# Side-chain swaps in a minibinder against MraZ

Target, the transcriptional regulator MraZ from a Chloroflexota bacterium: MFTGEYEHRVDPQGRVAMPARFREAFKGGVVLNKGYDPCIVAFPPSAWQEFSRGVAALSMNLARARRLRRITFGGAFEQELDRQGRVLLPQALRRYAAVEEQVVIVGAGEYLEVWDALRWQEELARIEETASRMAESVEERKE

Starting minibinder, 63 residues: MNKEKLKELAEENKPLLKRVVRESGGKPSERLTRIIRSLYTRKYKSSPPITKEDIAIVFSLIQ

The predicted pose of the binder on its target:
Amino acid sequence: MFTGEYEHRVDPQGRVAMPARFREAFKGGVVLNKGYDPCIVAFPPSAWQEFSRGVAALSMNLARARRLRRITFGGAFEQELDRQGRVLLPQALRRYAAVEEQVVIVGAGEYLEVWDALRWQEELARIEETASRMAESVEERKE
Amino acid sequence: MNKEKLKELAEENKPLLKRVVRESGGKPSERLTRIIRSLYTRKYKSSPPITKEDIAIVFSLIQ
Repeated sequence: MFTGEYEHRVDPQGRVAMPARFREAFKGGVVLNKGYDPCIVAFPPSAWQEFSRGVAALSMNLARARRLRRITFGGAFEQELDRQGRVLLPQALRRYAAVEEQVVIVGAGEYLEVWDALRWQEELARIEETASRMAESVEERKE
Repeated sequence: MNKEKLKELAEENKPLLKRVVRESGGKPSERLTRIIRSLYTRKYKSSPPITKEDIAIVFSLIQ
């Protein structure tokens, strides 16, 4: 299970260091793709196999299933960590996620999310606002 | 917000705050307000009201 937030920088070539505690899980490869939110997702091989199997099992008769397959498989970048534990973030994915230089790598259970630092701060703000609204709802029910 | 904490926050997060302003056309925005509130709450573990004066202080410090 991947957990925590890790601040990193993207180098001029587009590489980012994998947090050291996660590198063993990615020694067999890193599959990068577009997240459903504007971030980059990074799968270790076993998590990619499980995720992609679920997509591949969808009926080819459904137009939305065929589109999801195209995004999932056609949008995937198979990468490897280099000797220094870094992975290349393809330019297409950096554009999608609005990545400039600073990123936050976020543990999301079975996979990682790579967020532009500004976009991550905005996501945290949204989470905080949502949590505040939920707390207010609970207090109203108790009264 | 406490003015001394606000100045500290602005200095520590200057590149991020400048970027928010740049993306908002060079002027204060609701995005800036939301980010300042979130950063302040996380660092100081309190959520005092944020005023137009507070925004103006931060905006001037990051120019």

The site comprised a target helix spanning Ala117 to Glu129, together with nearby strand and loop residues, including Ala98, Glu100 and Asp116. The binder faced it with its first two helices. All structures were computed, and effects on binding were estimated from those models rather than measured. Each mutant was built on and compared with the baseline, the best design up to that point.

## E23M

The predicted effect of E23M was reduced binding. Binder Glu23, in helix 1, had formed a salt bridge with target Arg119 while lying near the like-charged Glu100. The mutant could not be placed reliably on the target, suggesting that the bridge outweighed any repulsion.

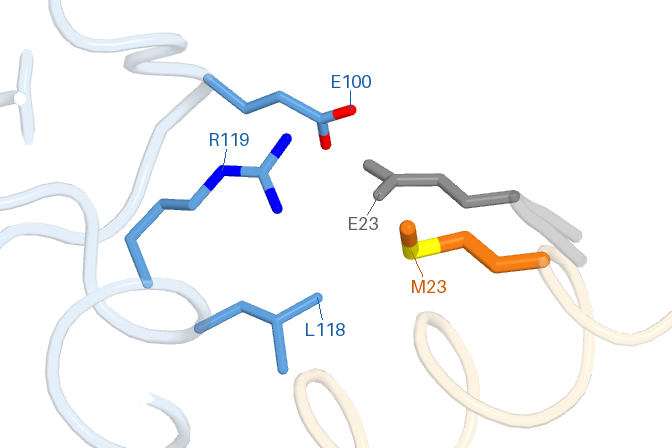
E23M with target Glu100, Leu118 and Arg119, showing the old side chain in gray, the new one in orange and target residues in blue. The close-ups each come from a single predicted structure, whose polar contacts are dashed; a bond that most other predictions lack is treated as absent in the text.

## T41N

The T41N mutant was about level with the baseline in modelled binding. Binder Thr41, in helix 2, had no consistent partner, and asparagine only grazed target Glu128, as might be expected at the interface edge. Threonine was retained.

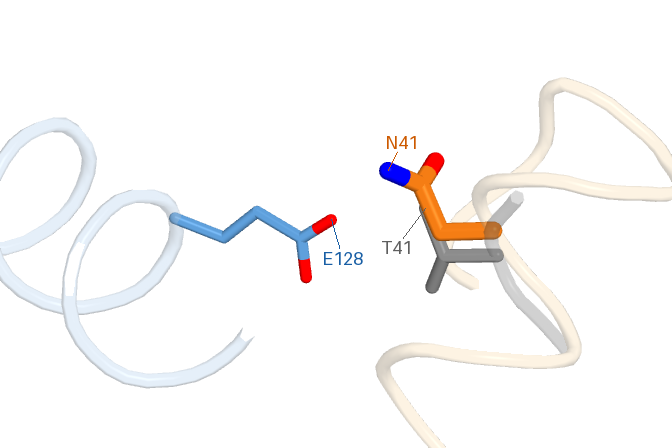
T41N beside target Glu128.

## R22E and R31S

Together, R22E and R31S reduced predicted affinity. Binder Arg22 had paired with target Glu100, and binder Arg31 with target Glu122. The swaps reversed one charge and removed the other, probably costing both salt bridges, although no dependable model of the complex emerged.

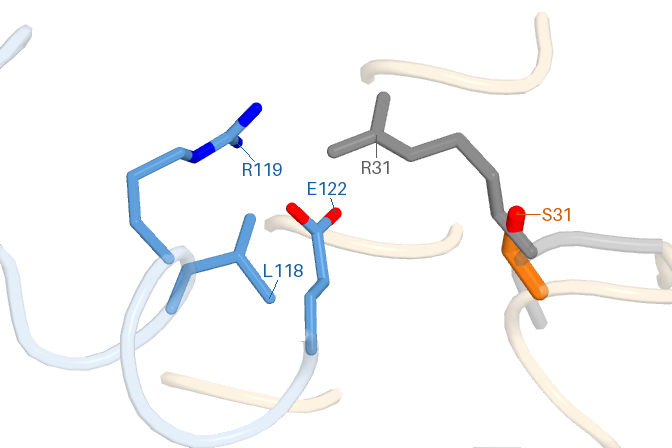
R31S with target Leu118, Arg119 and Glu122.

## L16I and L39M

With L16I and L39M, computed binding went up, and both entered the baseline. In binder helix 1, Ile16 lay against target Ala117, Leu118 and Gln121, as leucine had. In helix 2, Met39 packed against target Gln121, which Leu39 had scarcely reached, while binder Ile35 lost its contact with that residue. The longer, flexible methionine may have fitted better, but neither swap was tested alone.

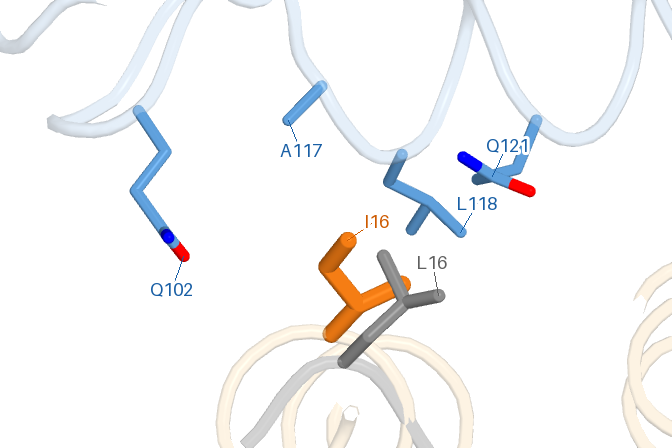
L16I with target Gln102, Ala117, Leu118 and Gln121.

## R22M and E23M

The R22M and E23M mutant was predicted to bind far worse. These neighbors in binder helix 1 had formed salt bridges to target Glu100 and Arg119, respectively. Methionine could supply neither, a likely reason for the decline, though the mutant's position on the target was uncertain.

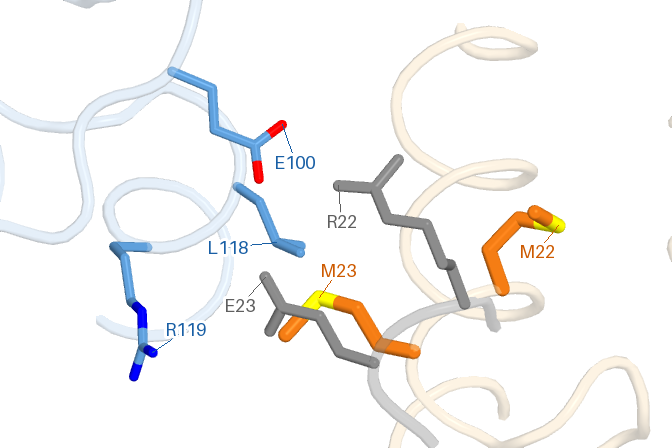
R22M and E23M with target Glu100, Leu118 and Arg119.

## R19Y

For R19Y, the prediction was a large loss of binding. Binder Arg19, in helix 1, had bridged target Glu100 and Asp116, hydrogen-bonded to the Ala98 backbone and rested against Leu118. No reliable arrangement was found with tyrosine, whose neutral ring presumably suited this acidic patch poorly.

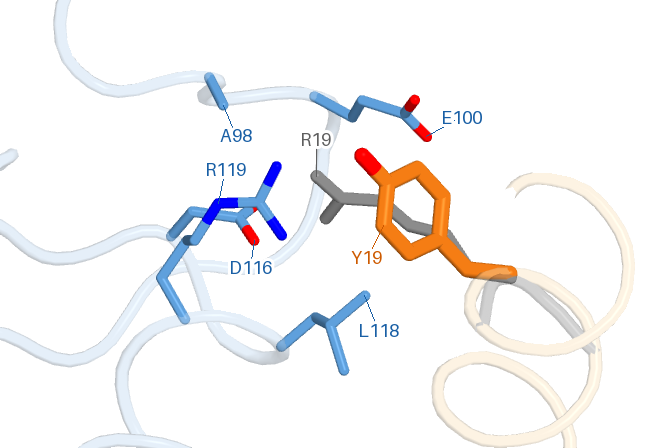
R19Y, laid onto the earlier design's pose, with target Ala98, Glu100, Asp116 and Leu118.

## R31E and S38L

The R31E and S38L mutant was a far weaker predicted binder than the baseline. In the baseline's helix 2, Arg31 paired with target Glu122, while Ser38 sat against target Ala125 and hydrogen-bonded to Glu128. Glutamate may have introduced repulsion and leucine may have crowded a close approach, but the model was too uncertain to show either.

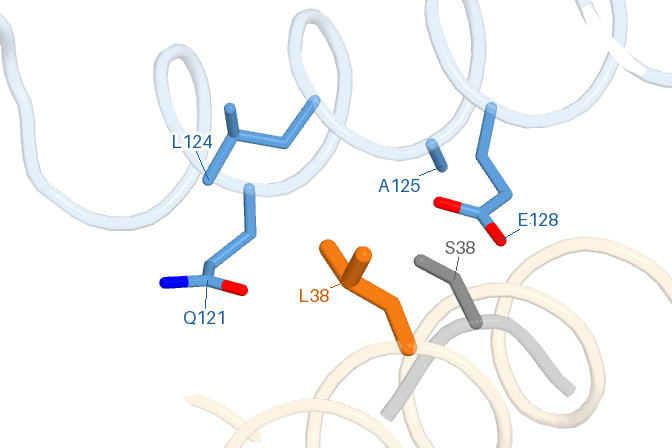
S38L with target Gln121, Leu124, Ala125 and Glu128.

## R22E and R42Y

The R22E and R42Y swaps sharply reduced computed affinity. Binder Arg42, in helix 2, had hydrogen-bonded to target Gln121, lain against Leu124 and formed a salt bridge with Glu128. Tyrosine lacked the charge for that bridge, and binder Glu22 would have faced the acidic target Glu100. Either could have contributed, and the mutant had no well-defined placement.

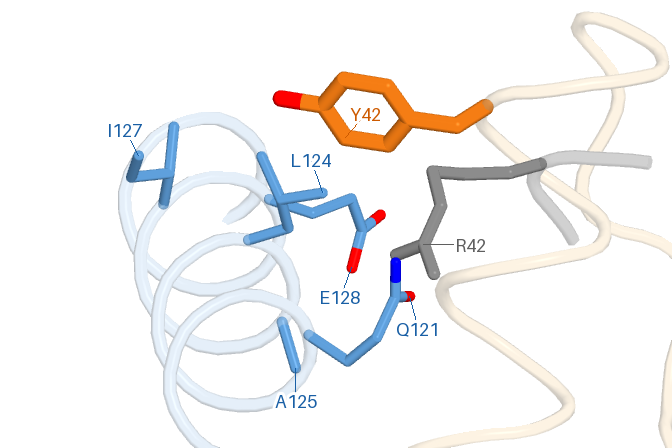
R42Y with target Gln121, Leu124 and Glu128.

## R19K

When R19K was made, predicted binding rose, and the swap was carried forward. Binder Lys19 kept the bridges to target Glu100 and Asp116, the hydrogen bond to the Ala98 backbone and the packing against Leu118. Unlike arginine, it was not close to target Arg119, so the smaller cation may have preserved attraction with less repulsion. Elsewhere, binder Pro15 gained contact with target Gln102, binder Ile35 gained packing against target Leu118 and Gln121, and binder Glu23 no longer lay near target Glu100.

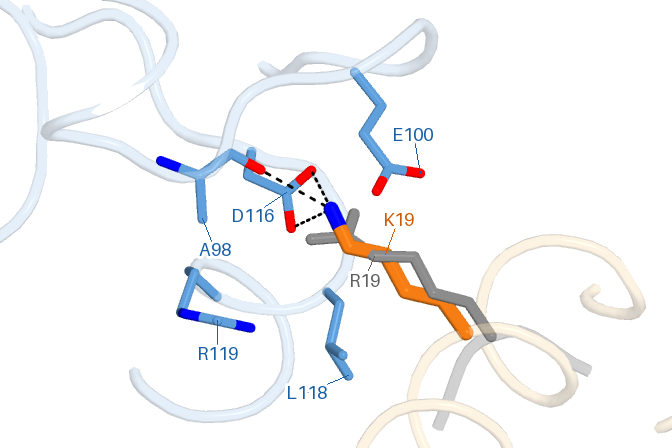
R19K with target Ala98, Glu100, Asp116 and Arg119.

## R31M and R42E

The predicted result of R31M with R42E was much weaker binding. The two binder arginines had paired with target Glu122 and Glu128. The complex could not be modelled with confidence, plausibly because helix 2 had lost both bridges and now presented a negative charge to an acidic surface.

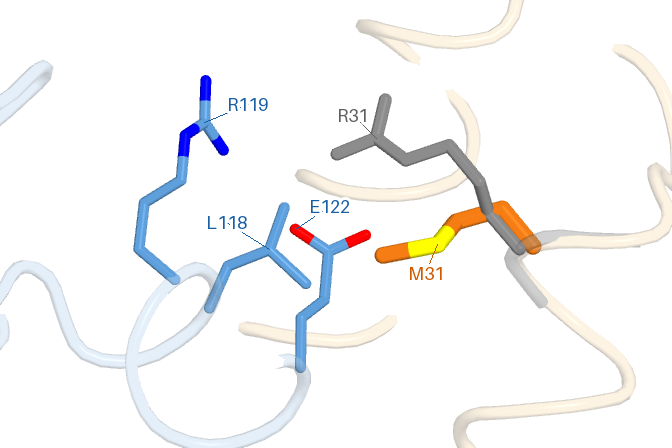
R31M, laid onto the earlier design's pose, with target Leu118, Arg119 and Glu122.

## R22N and E23L

The R22N and E23L mutant was modelled as a much weaker binder than the baseline. The bridges to target Glu100 and Arg119 from these positions disappeared: binder Asn22 found no steady partner, and Leu23 only brushed target Leu118. Binder Lys19 also lost its hydrogen bond to target Ala98 and its packing against Glu100, suggesting that the charged pair had helped seat helix 1.

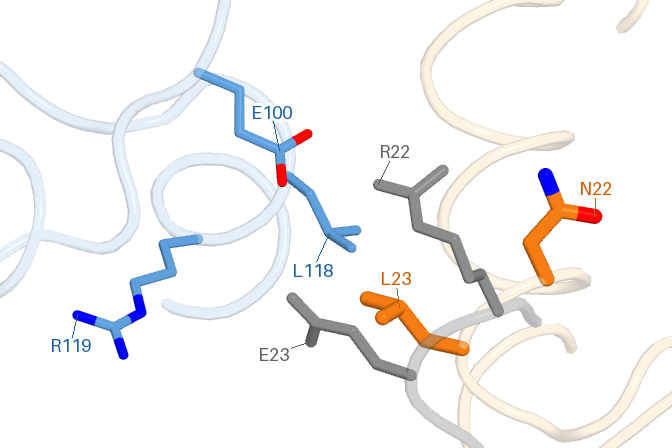
R22N and E23L with target Glu100, Leu118 and Arg119.

## V20F and R42H

The V20F and R42H mutant bound far worse in the predictions. Binder Val20, in helix 1, had rested on target Leu118, where phenylalanine may have been too bulky. Histidine, shorter and mostly neutral, was unlikely to replace binder Arg42's bridge to target Glu128. With no trustworthy placement, both explanations remained tentative.

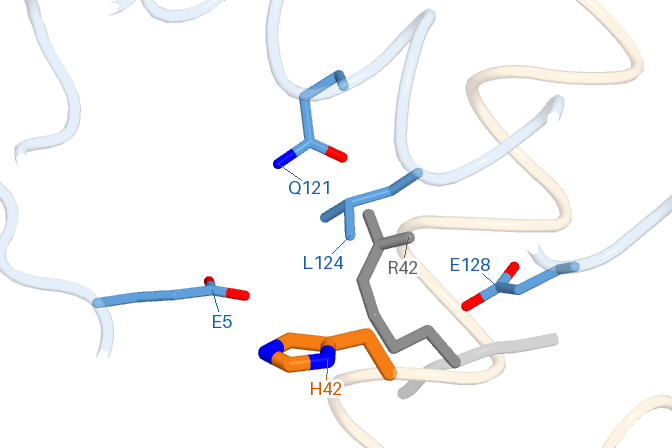
R42H with target Gln121, Leu124 and Glu128.

## I35V

The I35V swap reduced predicted affinity and was not kept. Binder Ile35, in helix 2, had packed against target Leu118, Gln121 and Glu122. Valine, one carbon smaller, only skimmed Leu118 and Glu122, and binder Arg34 lost its salt bridge to target Glu129. Looser packing was a likely cause.

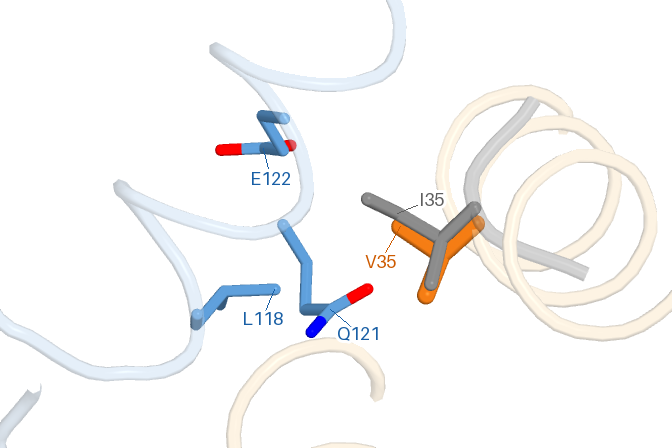
I35V with target Leu118, Gln121 and Glu122.

## E23K and R42F

With E23K and R42F, computed binding fell steeply. Lysine put a positive charge where binder Glu23 had paired with target Arg119. Phenylalanine could not reproduce binder Arg42's polar bonds to target Gln121 and Glu128. Both were plausible causes, although the mutant's binding geometry was unresolved.

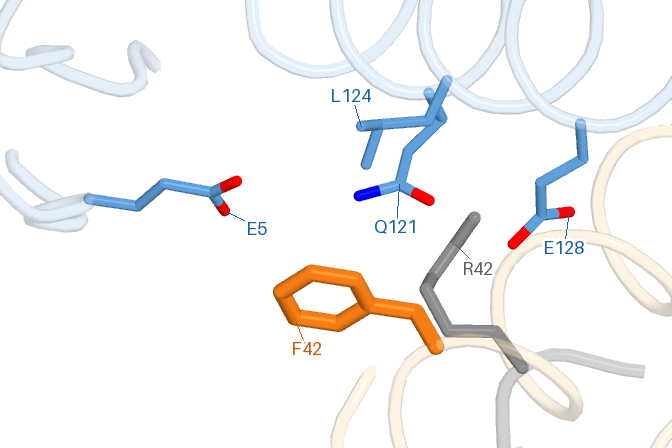
R42F with target Gln121, Leu124 and Glu128.

## V20L and I35V

The V20L and I35V mutant was predicted to bind better and became the baseline. Binder Leu20 packed against target Leu118, as valine had, while binder Val35 only lightly touched target Gln121 and Glu122. Because I35V alone had been unfavorable on the same baseline, the gain pointed to V20L, at least alongside Val35. The larger leucine may have filled space around target Leu118 that the smaller Val35 left open.

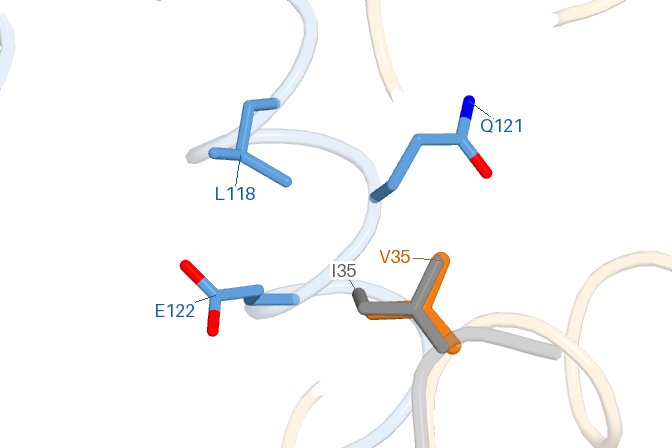
I35V beside target Leu118, Gln121 and Glu122.

## I16R and E23R

For I16R with E23R, the prediction was greatly reduced binding. One arginine put a charge where binder Ile16 had packed against target Ala117, Leu118 and Gln121. The other replaced binder Glu23, the partner of target Arg119. Charge burial and repulsion were possible explanations, but no credible complex was obtained.

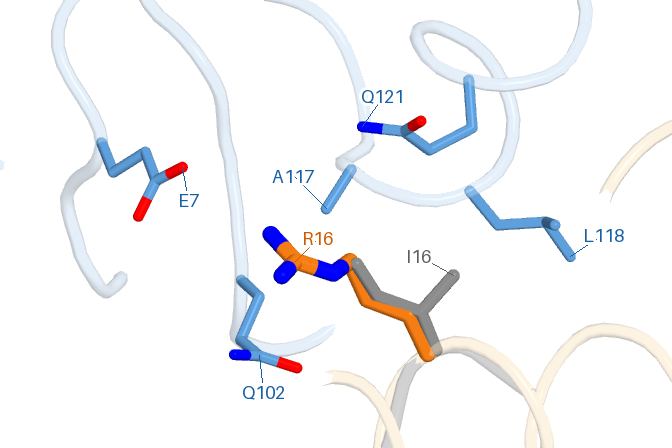
I16R, laid onto the earlier design's pose, with target Ala117, Leu118 and Gln121.

## The design with L16I, R19K, V20L, I35V and L39M

The best design overall: MNKEKLKELAEENKPILKKLVRESGGKPSERLTRVIRSMYTRKYKSSPPITKEDIAIVFSLIQ

It was predicted to bind far better than the starting design, and its interface was modelled with confidence.

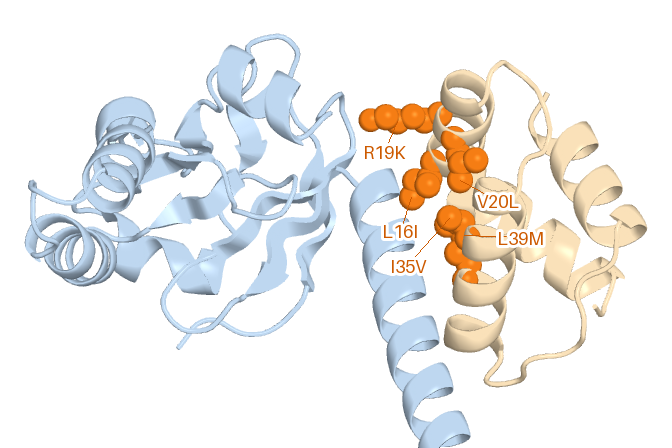
The whole final complex, with the target in pale blue, the binder in pale orange and side chains that differ from the start as orange spheres.

## What the target wants from a binder

The predictions favored a nonpolar center against target Ala117, Leu118 and Gln121, supplied by binder Ile16, Leu20 and Met39. Modest changes in size and shape suited this region, and fit appeared to depend on context: the smaller Val35 was favored only in combination with Leu20.

Around that center, the predictions favored complementary charges. Binder position 19 did best with lysine, reaching target Glu100 and Asp116 while staying clear of Arg119. Binder Arg22, Arg31 and Arg42 met target Glu100, Glu122 and Glu128, respectively, and binder Glu23 paired with target Arg119. The binder also kept the small, polar Ser38 against target Ala125 and Glu128.

The main thing to avoid was neutralizing or reversing the binder's charge at position 19, 22, 23, 31 or 42, since every mutant that did so had weaker predicted binding. Only positions 19 and 23 among these were tested singly, so the case for the others was less direct. The same caution applied to avoiding a charge at binder position 16, an aromatic ring at 20 and a bulky side chain at 38, each of which was tried only alongside the removal of a salt-bridging residue.